Design review of a nanobody against a bacterial Rieske domain-containing protein

The target is a Rieske domain-containing protein from bacteria, possibly a single domain of it: MIERSEALRSKPVGKAAGESTVRIDLGTPSEVRARLPFCINFAGNTWRLCAVDDELVVHDAVCPHALGPLVDEPTEAEQPGQVECPWHGFRFDVRTGRSSDGRRLRLRTPPRLVEDTASGTLTLVMR

The starting nanobody, numbered sequentially along the chain like the target: DVQLQASGGGSVQAGGSLRLSCVASQNILSFNNIGWYRQVPGSQRERVALIADDETMYAGSVEGRFTISRDNAKNSIYLQMNNLKPEDSAVYYCRAYKGRYYWGQGTQVTVSS

Predicted starting complex, target first:
Amino acid sequence: MIERSEALRSKPVGKAAGESTVRIDLGTPSEVRARLPFCINFAGNTWRLCAVDDELVVHDAVCPHALGPLVDEPTEAEQPGQVECPWHGFRFDVRTGRSSDGRRLRLRTPPRLVEDTASGTLTLVMR
Amino acid sequence: DVQLQASGGGSVQAGGSLRLSCVASQNILSFNNIGWYRQVPGSQRERVALIADDETMYAGSVEGRFTISRDNAKNSIYLQMNNLKPEDSAVYYCRAYKGRYYWGQGTQVTVSS
Repeated sequence: MIERSEALRSKPVGKAAGESTVRIDLGTPSEVRARLPFCINFAGNTWRLCAVDDELVVHDAVCPHALGPLVDEPTEAEQPGQVECPWHGFRFDVRTGRSSDGRRLRLRTPPRLVEDTASGTLTLVMR
Repeated sequence: DVQLQASGGGSVQAGGSLRLSCVASQNILSFNNIGWYRQVPGSQRERVALIADDETMYAGSVEGRFTISRDNAKNSIYLQMNNLKPEDSAVYYCRAYKGRYYWGQGTQVTVSS
């Protein structure tokens, strides 16, 4: 679910004691949806944005097994929202980050996608 | 450039067995993964079995009945298909990944009841 928050400029905010929150503005909801799917480098990692049943989803674009790219969506998947690493064929659910192959591998927790009420844009937020 | 040639398809009655072979033009160990896919007319190709490093993966519908294996000296992989069912009828393809996906030509498997 998209959560509204106050947006910061594209440059990350400096760290506060005990917690660091960084933000990046992606643009309006319609601009973001027109570009899906795409990857963005943010907070030291690569994240992928896509749509699953019209819901915007952010997930880790890097496979936890050997760091291969998670940008391929297998067409034969029984459920929408799967990605496959081409290096070793591992599959993950983009909504939950859980392995679709029964393995114990899990994607890293993605940044939150929120709508900034002040600008009307979508923002990634990482703590 | 990678070339893959699949063979071993044929007709068999339900409960029977077939062994498919796929020969690669390069060392099998040079691929990130290599495996078998199948396609029924009017459907998308589906993954049947895959080898990546020393690990294997199977579609749930074939687990326990099909076995993927490799012979590195012959640059080949195999699919041993046991207890075949009519729903296993399809064109079977081998596929490998090395910087991009490479597909072999298909071999038809037909299982009659």

All structures and outcomes here are computed predictions, and none has been confirmed by experiment.

The first variant swaps leucine 50 to aspartate in the binder's CDR2, where the leucine only grazes the target's His88 and Gly89. According to the prediction, it binds worse than the starting design, which remains the baseline. The model cannot place the variant reliably, so its contacts are unknown. One possible cost is shielding a charged carboxylate from water in a spot that held a hydrocarbon side chain.

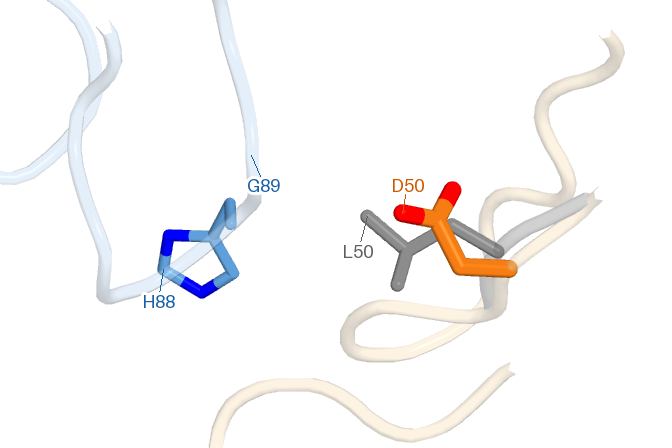
Leucine 50 to aspartate, laid onto the baseline pose near His88 and Gly89, with the old side chain gray, the new one orange and target residues blue. Throughout, dashed lines are the polar contacts of just the one model drawn; the text counts only contacts that most of the models share.

Also in CDR2, aspartate 53 to glutamine replaces a residue that hydrogen bonds to the target's His88. The predicted effect is reduced binding, and the swap is dropped. No dependable pose emerges. Glutamine can form hydrogen bonds too, but it is longer and uncharged, and may not meet the histidine in the same way.

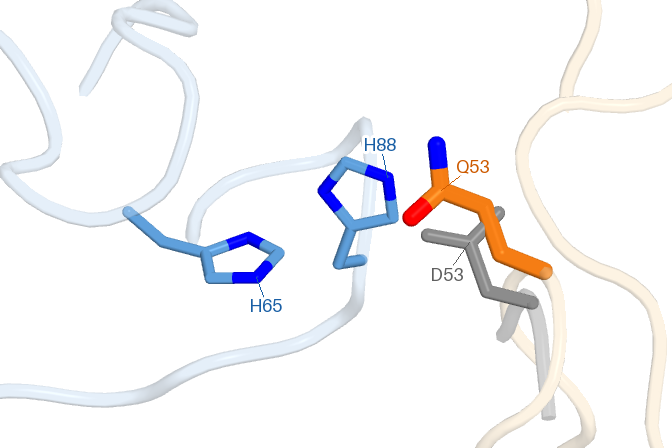
Aspartate 53 to glutamine, shown with the target's His65 and His88.

In CDR1, asparagine 32 to leucine changes a side chain that rests against the target's Trp87. Following this swap, the modelled complex shows impaired binding, so the asparagine stays. The variant's position on the target is uncertain. A hydrophobic residue beside a tryptophan sounds reasonable, but this position may be exposed enough to prefer a polar tip.

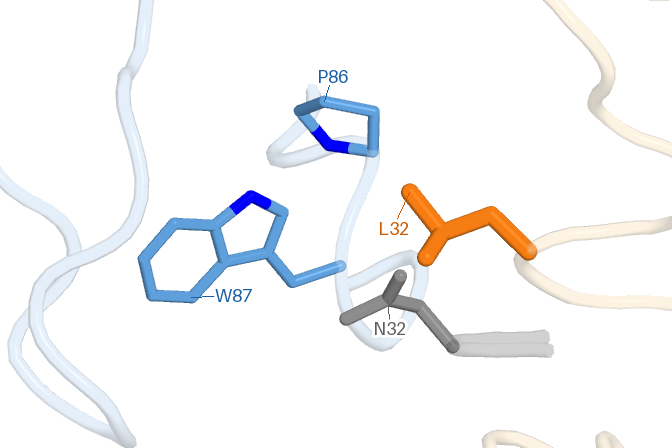
Asparagine 32 to leucine, shown with the target's Pro86 and Trp87.

Tyrosine 101 to glutamine alters a CDR3 residue that hydrogen bonds to the target's Asp72. Once it is introduced, the nanobody is predicted to be a weaker binder, and the baseline stands. There is no trustworthy pose to inspect, though glutamine probably lacks the reach and rigidity with which the tyrosine ring presents its hydroxyl.

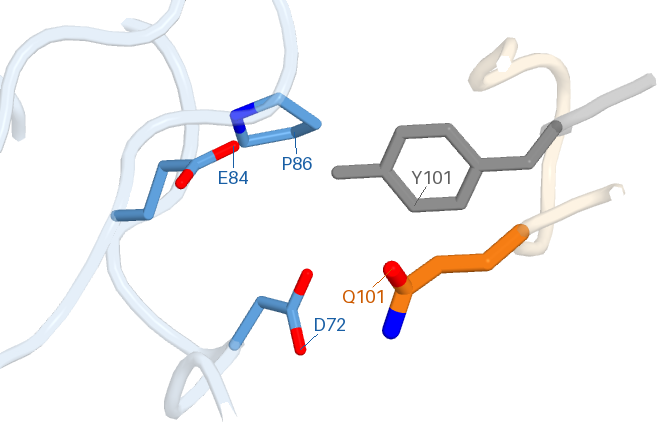
Tyrosine 101 to glutamine, shown with the target's Asp72, Glu84 and Pro86.

Asparagine 33 to tryptophan replaces a CDR1 residue that hydrogen bonds to the backbone of the target's Pro86. Applied to this binder, the swap is predicted to be detrimental and is set aside. The model settles on no clear arrangement. A side chain that approaches the target's backbone this closely probably has little room to grow into an indole.

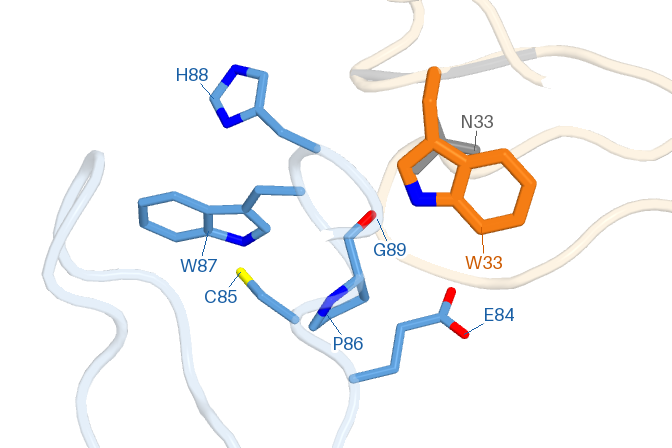
Asparagine 33 to tryptophan, laid onto the baseline pose beside the target's stretch from Glu84 to Gly89.

Asparagine 32 to valine revisits the binder's contact with the target's Trp87. With valine introduced, predicted affinity falls, and the baseline is unchanged. Again the docking is unresolved. Leucine and valine differ in size and branching, so their shared result suggests that a purely hydrophobic side chain is a poor match here.

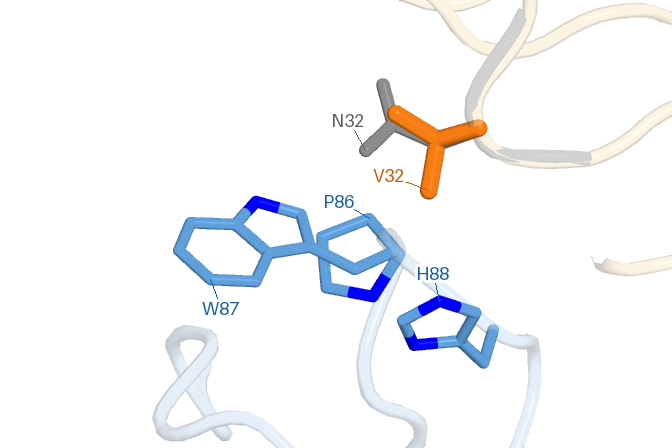
Asparagine 32 to valine, laid onto the baseline pose near the target's Pro86, Trp87 and His88.

The next variant combines asparagine 33 to histidine, alanine 52 to tyrosine and threonine 56 to isoleucine. On the target, Asn33 bonds to the Pro86 backbone, Ala52 lies against His88, and Thr56 just brushes Arg103. According to the prediction, the combination binds worse than the baseline, and none of it is kept. No credible pose is found. Adding rings at positions 33 and 52 could crowd the target's Pro86 to His88 loop, but no single swap can be blamed.

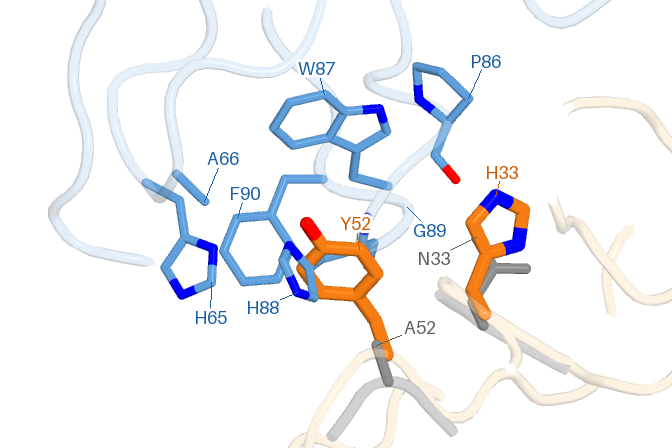
Asparagine 33 to histidine and alanine 52 to tyrosine, laid onto the baseline pose near the target's His65, Pro86, Trp87 and His88.

Asparagine 33 to serine again changes the residue bonded to the target's Pro86 backbone. The predicted effect is a large improvement in binding, and this variant becomes the baseline. Ser33 hydrogen bonds to the backbone of both Pro86 and Trp87 and also packs against Trp87. The whole pose shifts: the binder's Tyr37 now bonds to the target's Glu84, and its Gln44 meets the target's Gln79 and Arg91. The binder's Arg47 loses its bond to the Gly89 backbone but escapes the like charge of Arg91, while its Asp53 lets go of His88. The likely explanation is that a smaller hydrogen-bonding side chain lets the nanobody seat more snugly, which also fits the tryptophan result.

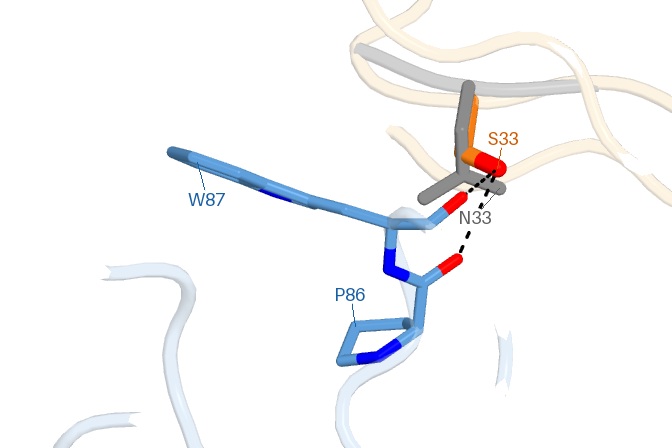
Asparagine 33 to serine, with the old binder laid onto the new pose beside the target's Pro86 and Trp87.

Asparagine 32 to lysine is then made at the neighboring position, which still leans on the target's Trp87. Following the swap, the complex shows improved binding in the prediction, and Lys32 joins the baseline. It too packs on Trp87. In the binder's framework, Gln39 gains a hydrogen bond to the target's Glu76, and Gln44 trades Gln79 and Arg91 for backbone-mediated bonds with Glu78. Lysine may suit the site because it can lay its carbon chain along the ring while keeping a charged tip in water. Leucine and valine offer no such tip, although they were tried before the pose shifted.

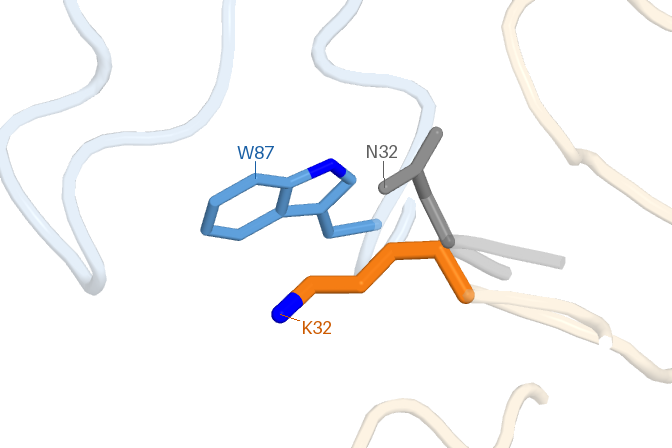
Asparagine 32 to lysine, shown with the target's Trp87.

Leucine 50 to valine shortens a side chain that now packs against the target's His88. Once it is introduced, the nanobody is expected to be neither a tighter nor a weaker binder, so leucine is retained. Valine keeps the His88 contact. The binder's Arg95 gains a salt bridge with the target's Glu84, while its Glu55 loses a backbone bond to His88. A modest hydrophobic side chain seems sufficient at position 50.

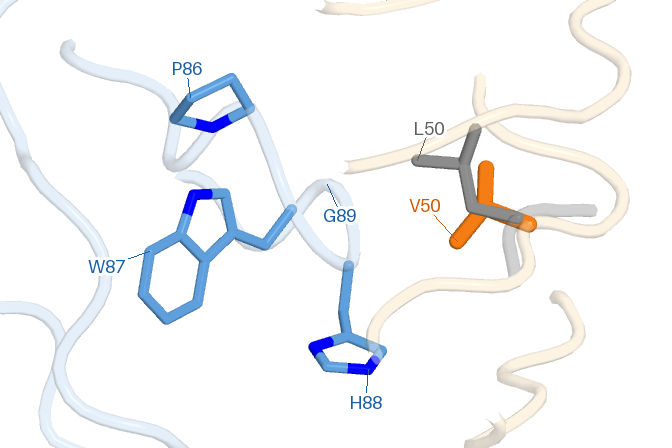
Leucine 50 to valine, shown with the target's Pro86, Trp87, His88 and Gly89.

Alanine 52 to methionine, tyrosine 97 to glutamate and tyrosine 101 to arginine are made together. Ala52 packs on the target's Trp87 and His88 and bonds to His88 through its own backbone. Tyr97 covers the target's Pro86 and Trp87, and Tyr101 lies against Asp72 and Pro86. Applied to this binder, the set is predicted to be highly detrimental and is discarded. The model gives no reliable complex. Replacing the aromatic rings around Pro86 with charges is a plausible cause, as is crowding at position 52, and the variant cannot separate them.

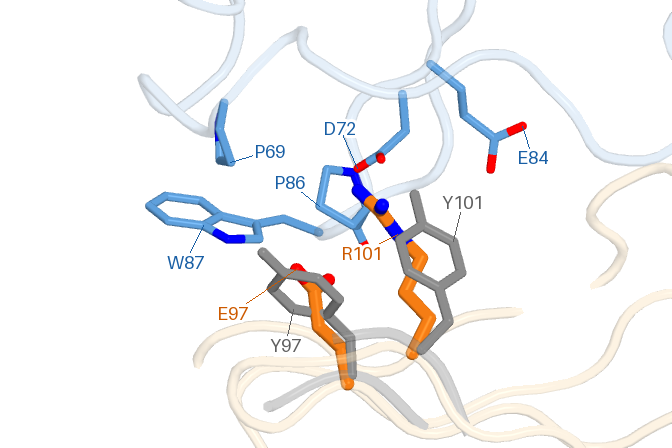
Tyrosine 101 to arginine and tyrosine 97 to glutamate, laid onto the baseline pose near the target's Asp72, Pro86 and Trp87.

Glutamate 55 to asparagine changes a CDR2 residue that hydrogen bonds to the target's His65, packs on His88 and bonds to His88 through its backbone. With asparagine introduced, predicted affinity falls sharply, and glutamate stays. Asn55 still touches His88, but the hydrogen bonds to the histidines are gone. Framework contacts with the target's Glu78 and Thr75 also slip, though the binder's Arg95 picks up Glu84. The shorter side chain probably cannot reach His65.

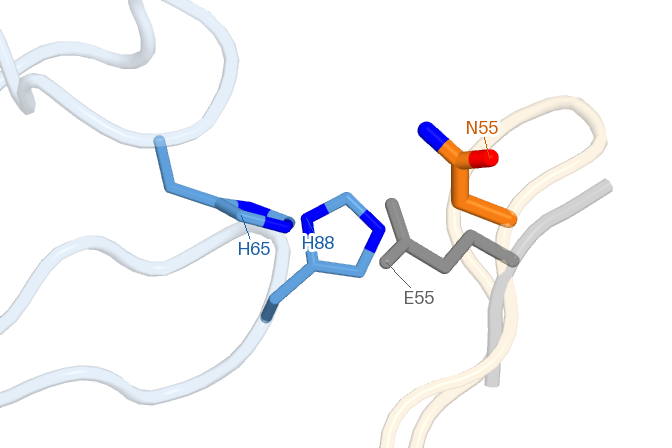
Glutamate 55 to asparagine, shown with the target's His65 and His88.

Glutamate 55 to arginine reverses the charge at the same contact with the target's His65 and His88. According to the prediction, this variant binds worse than the baseline, though the loss is smaller than with asparagine, and it is not kept. Arg55 hydrogen bonds to His65 and packs on both histidines, but lacks the backbone bond to His88. The binder's Gln39 and Gln44 release the target's Glu76 and Glu78, while Gln44 finds Arg91 and Tyr101 touches Glu73 and Thr75. The comparison suggests that reaching His65 matters, and that glutamate's charge or shape suits it better.

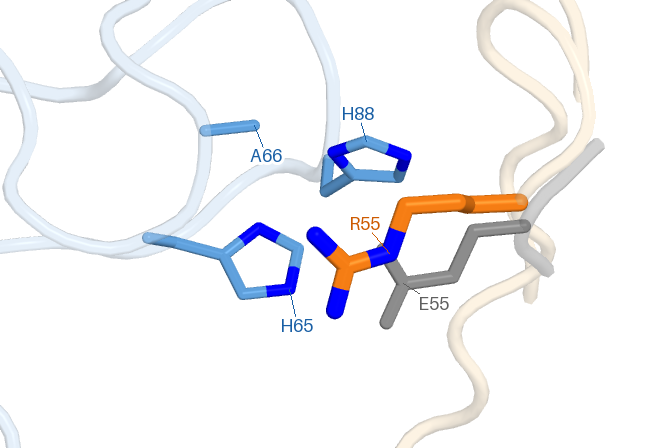
Glutamate 55 to arginine, shown with the target's His65, Ala66 and His88.

Another variant brings together lysine 32 to leucine, leucine 50 to proline and tyrosine 97 to tryptophan. The old residues pack on the target's Trp87, on His88, and on Pro86 and Trp87, respectively. The predicted effect is reduced binding, leaving the baseline as it is. Leu32 makes no lasting contact, Pro50 still meets His88, and Trp97 adds the target's Pro69 to the tyrosine's partners. The binder's Met57 gains His65, but its framework residues Tyr37, Arg45 and Glu46 lose contacts with the target's Glu84, Thr75 and Arg91. Leucine's disengagement fits its earlier result, although proline could also distort the strand that carries it.

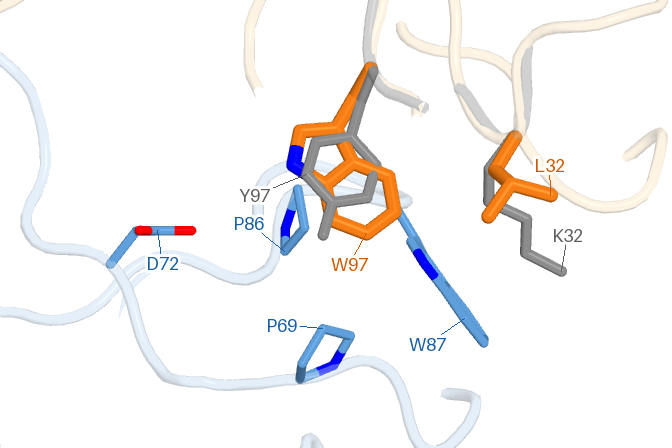
Tyrosine 97 to tryptophan and lysine 32 to leucine, shown with the target's Pro69, Asp72, Pro86 and Trp87.

Serine 33 to tyrosine is combined with leucine 50 to phenylalanine and tyrosine 101 to arginine. On the target, Ser33 holds the Pro86 and Trp87 backbone, Leu50 rests on His88, and Tyr101 sits against Asp72 and Pro86. Following these swaps, the modelled complex shows severely impaired binding, and all are dropped. The binder cannot be positioned with any certainty. A ring at position 33 and the loss of Tyr101 each echo an earlier single swap, so either could contribute, as could the bulkier residue at 50.

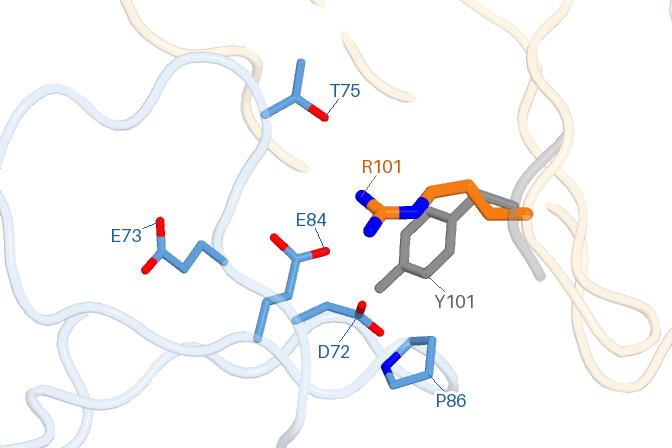
Tyrosine 101 to arginine, laid onto the baseline pose near the target's Asp72, Glu84 and Pro86.

Within CDR2, alanine 52 to serine, threonine 56 to serine and methionine 57 to isoleucine are made at once. Ala52 contacts the target's Trp87 and His88, Thr56 has no consistent partner, and Met57 packs on His88 and Phe90. Once these are introduced, the nanobody is predicted to be a tighter binder, and all three enter the baseline. Ser52 preserves the alanine's contacts, Ser56 remains uninvolved, and Ile57 adds the target's His65 to His88 and Phe90. The binder's Glu55 stops packing on His88. Branched isoleucine may fill the space among those rings better, but the gain belongs to the set.

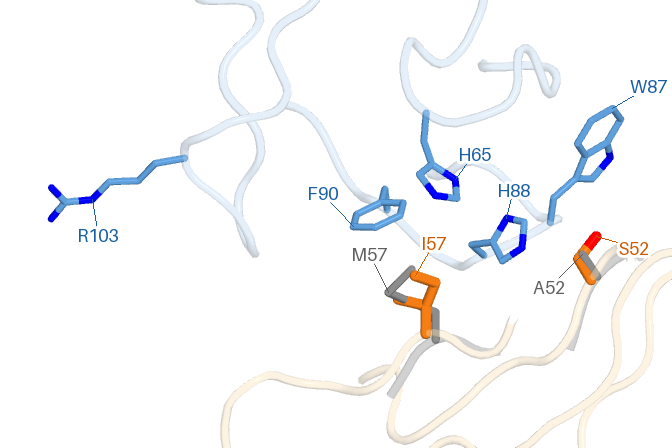
Methionine 57 to isoleucine and alanine 52 to serine, shown with the target's His65, Trp87, His88 and Phe90.

Leucine 50 to valine is tried on this new baseline, where the leucine still rests on the target's His88. Applied here, the swap is predicted to be neutral for binding, and leucine remains. Valine again packs on His88. The binder's Arg47, Glu55 and Arg95 gain contacts with the target's Phe90, His88 and Glu84, respectively, a reminder that extra contacts need not bring a better predicted outcome.

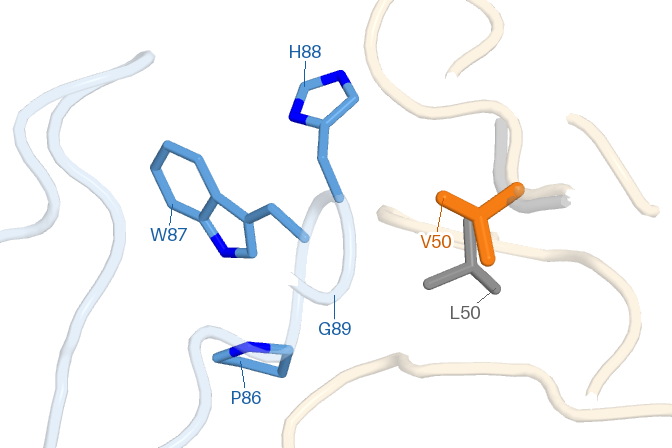
Leucine 50 to valine on the updated baseline, shown with the target's Pro86, Trp87, His88 and Gly89.

The best design overall carries Lys32, Ser33, Ser52, Ser56 and Ile57. It is predicted to bind far better than the starting nanobody, and its interface is modelled with confidence.

Its sequence is: DVQLQASGGGSVQAGGSLRLSCVASQNILSFKSIGWYRQVPGSQRERVALISDDESIYAGSVEGRFTISRDNAKNSIYLQMNNLKPEDSAVYYCRAYKGRYYWGQGTQVTVSS

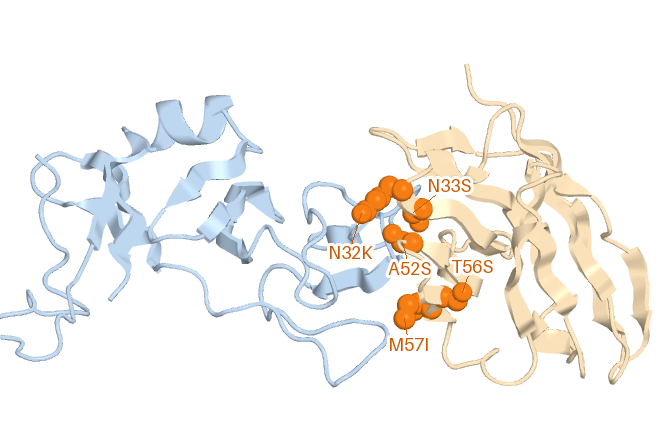
The whole final complex, with the target pale blue, the binder pale orange and the side chains that differ from the start as orange spheres.

The predictions favor a binder that fits closely around the target's Pro86, Trp87 and His88. Binder position 33 does best with a small hydroxyl side chain that bonds to this loop's backbone, the clearest single gain seen. Position 32 favors lysine against Trp87, and the best design keeps tyrosines at 97 and 101 around Pro86, with Tyr101 also bonding to the target's Asp72. Facing the target's His65, His88 and Phe90, the favored CDR2 has leucine or valine at 50, a small residue at 52, glutamate at 55 and isoleucine at 57, though the evidence for 52 and 57 comes only from combined swaps.

The binder's framework supplies a polar flank that looks worth preserving, although it was never varied. Its Tyr37 bonds to the target's Glu84, Gln39 and Arg45 to Glu76, Ser43 and Gln44 to Glu78, Glu46 to Arg91, and Arg47 to Asp101. The predictions argue against bulky rings at binder position 33, leucine or valine at 32, aspartate at 50, giving up the tyrosine at 101, and any replacement at 55 too short to reach the target's His65.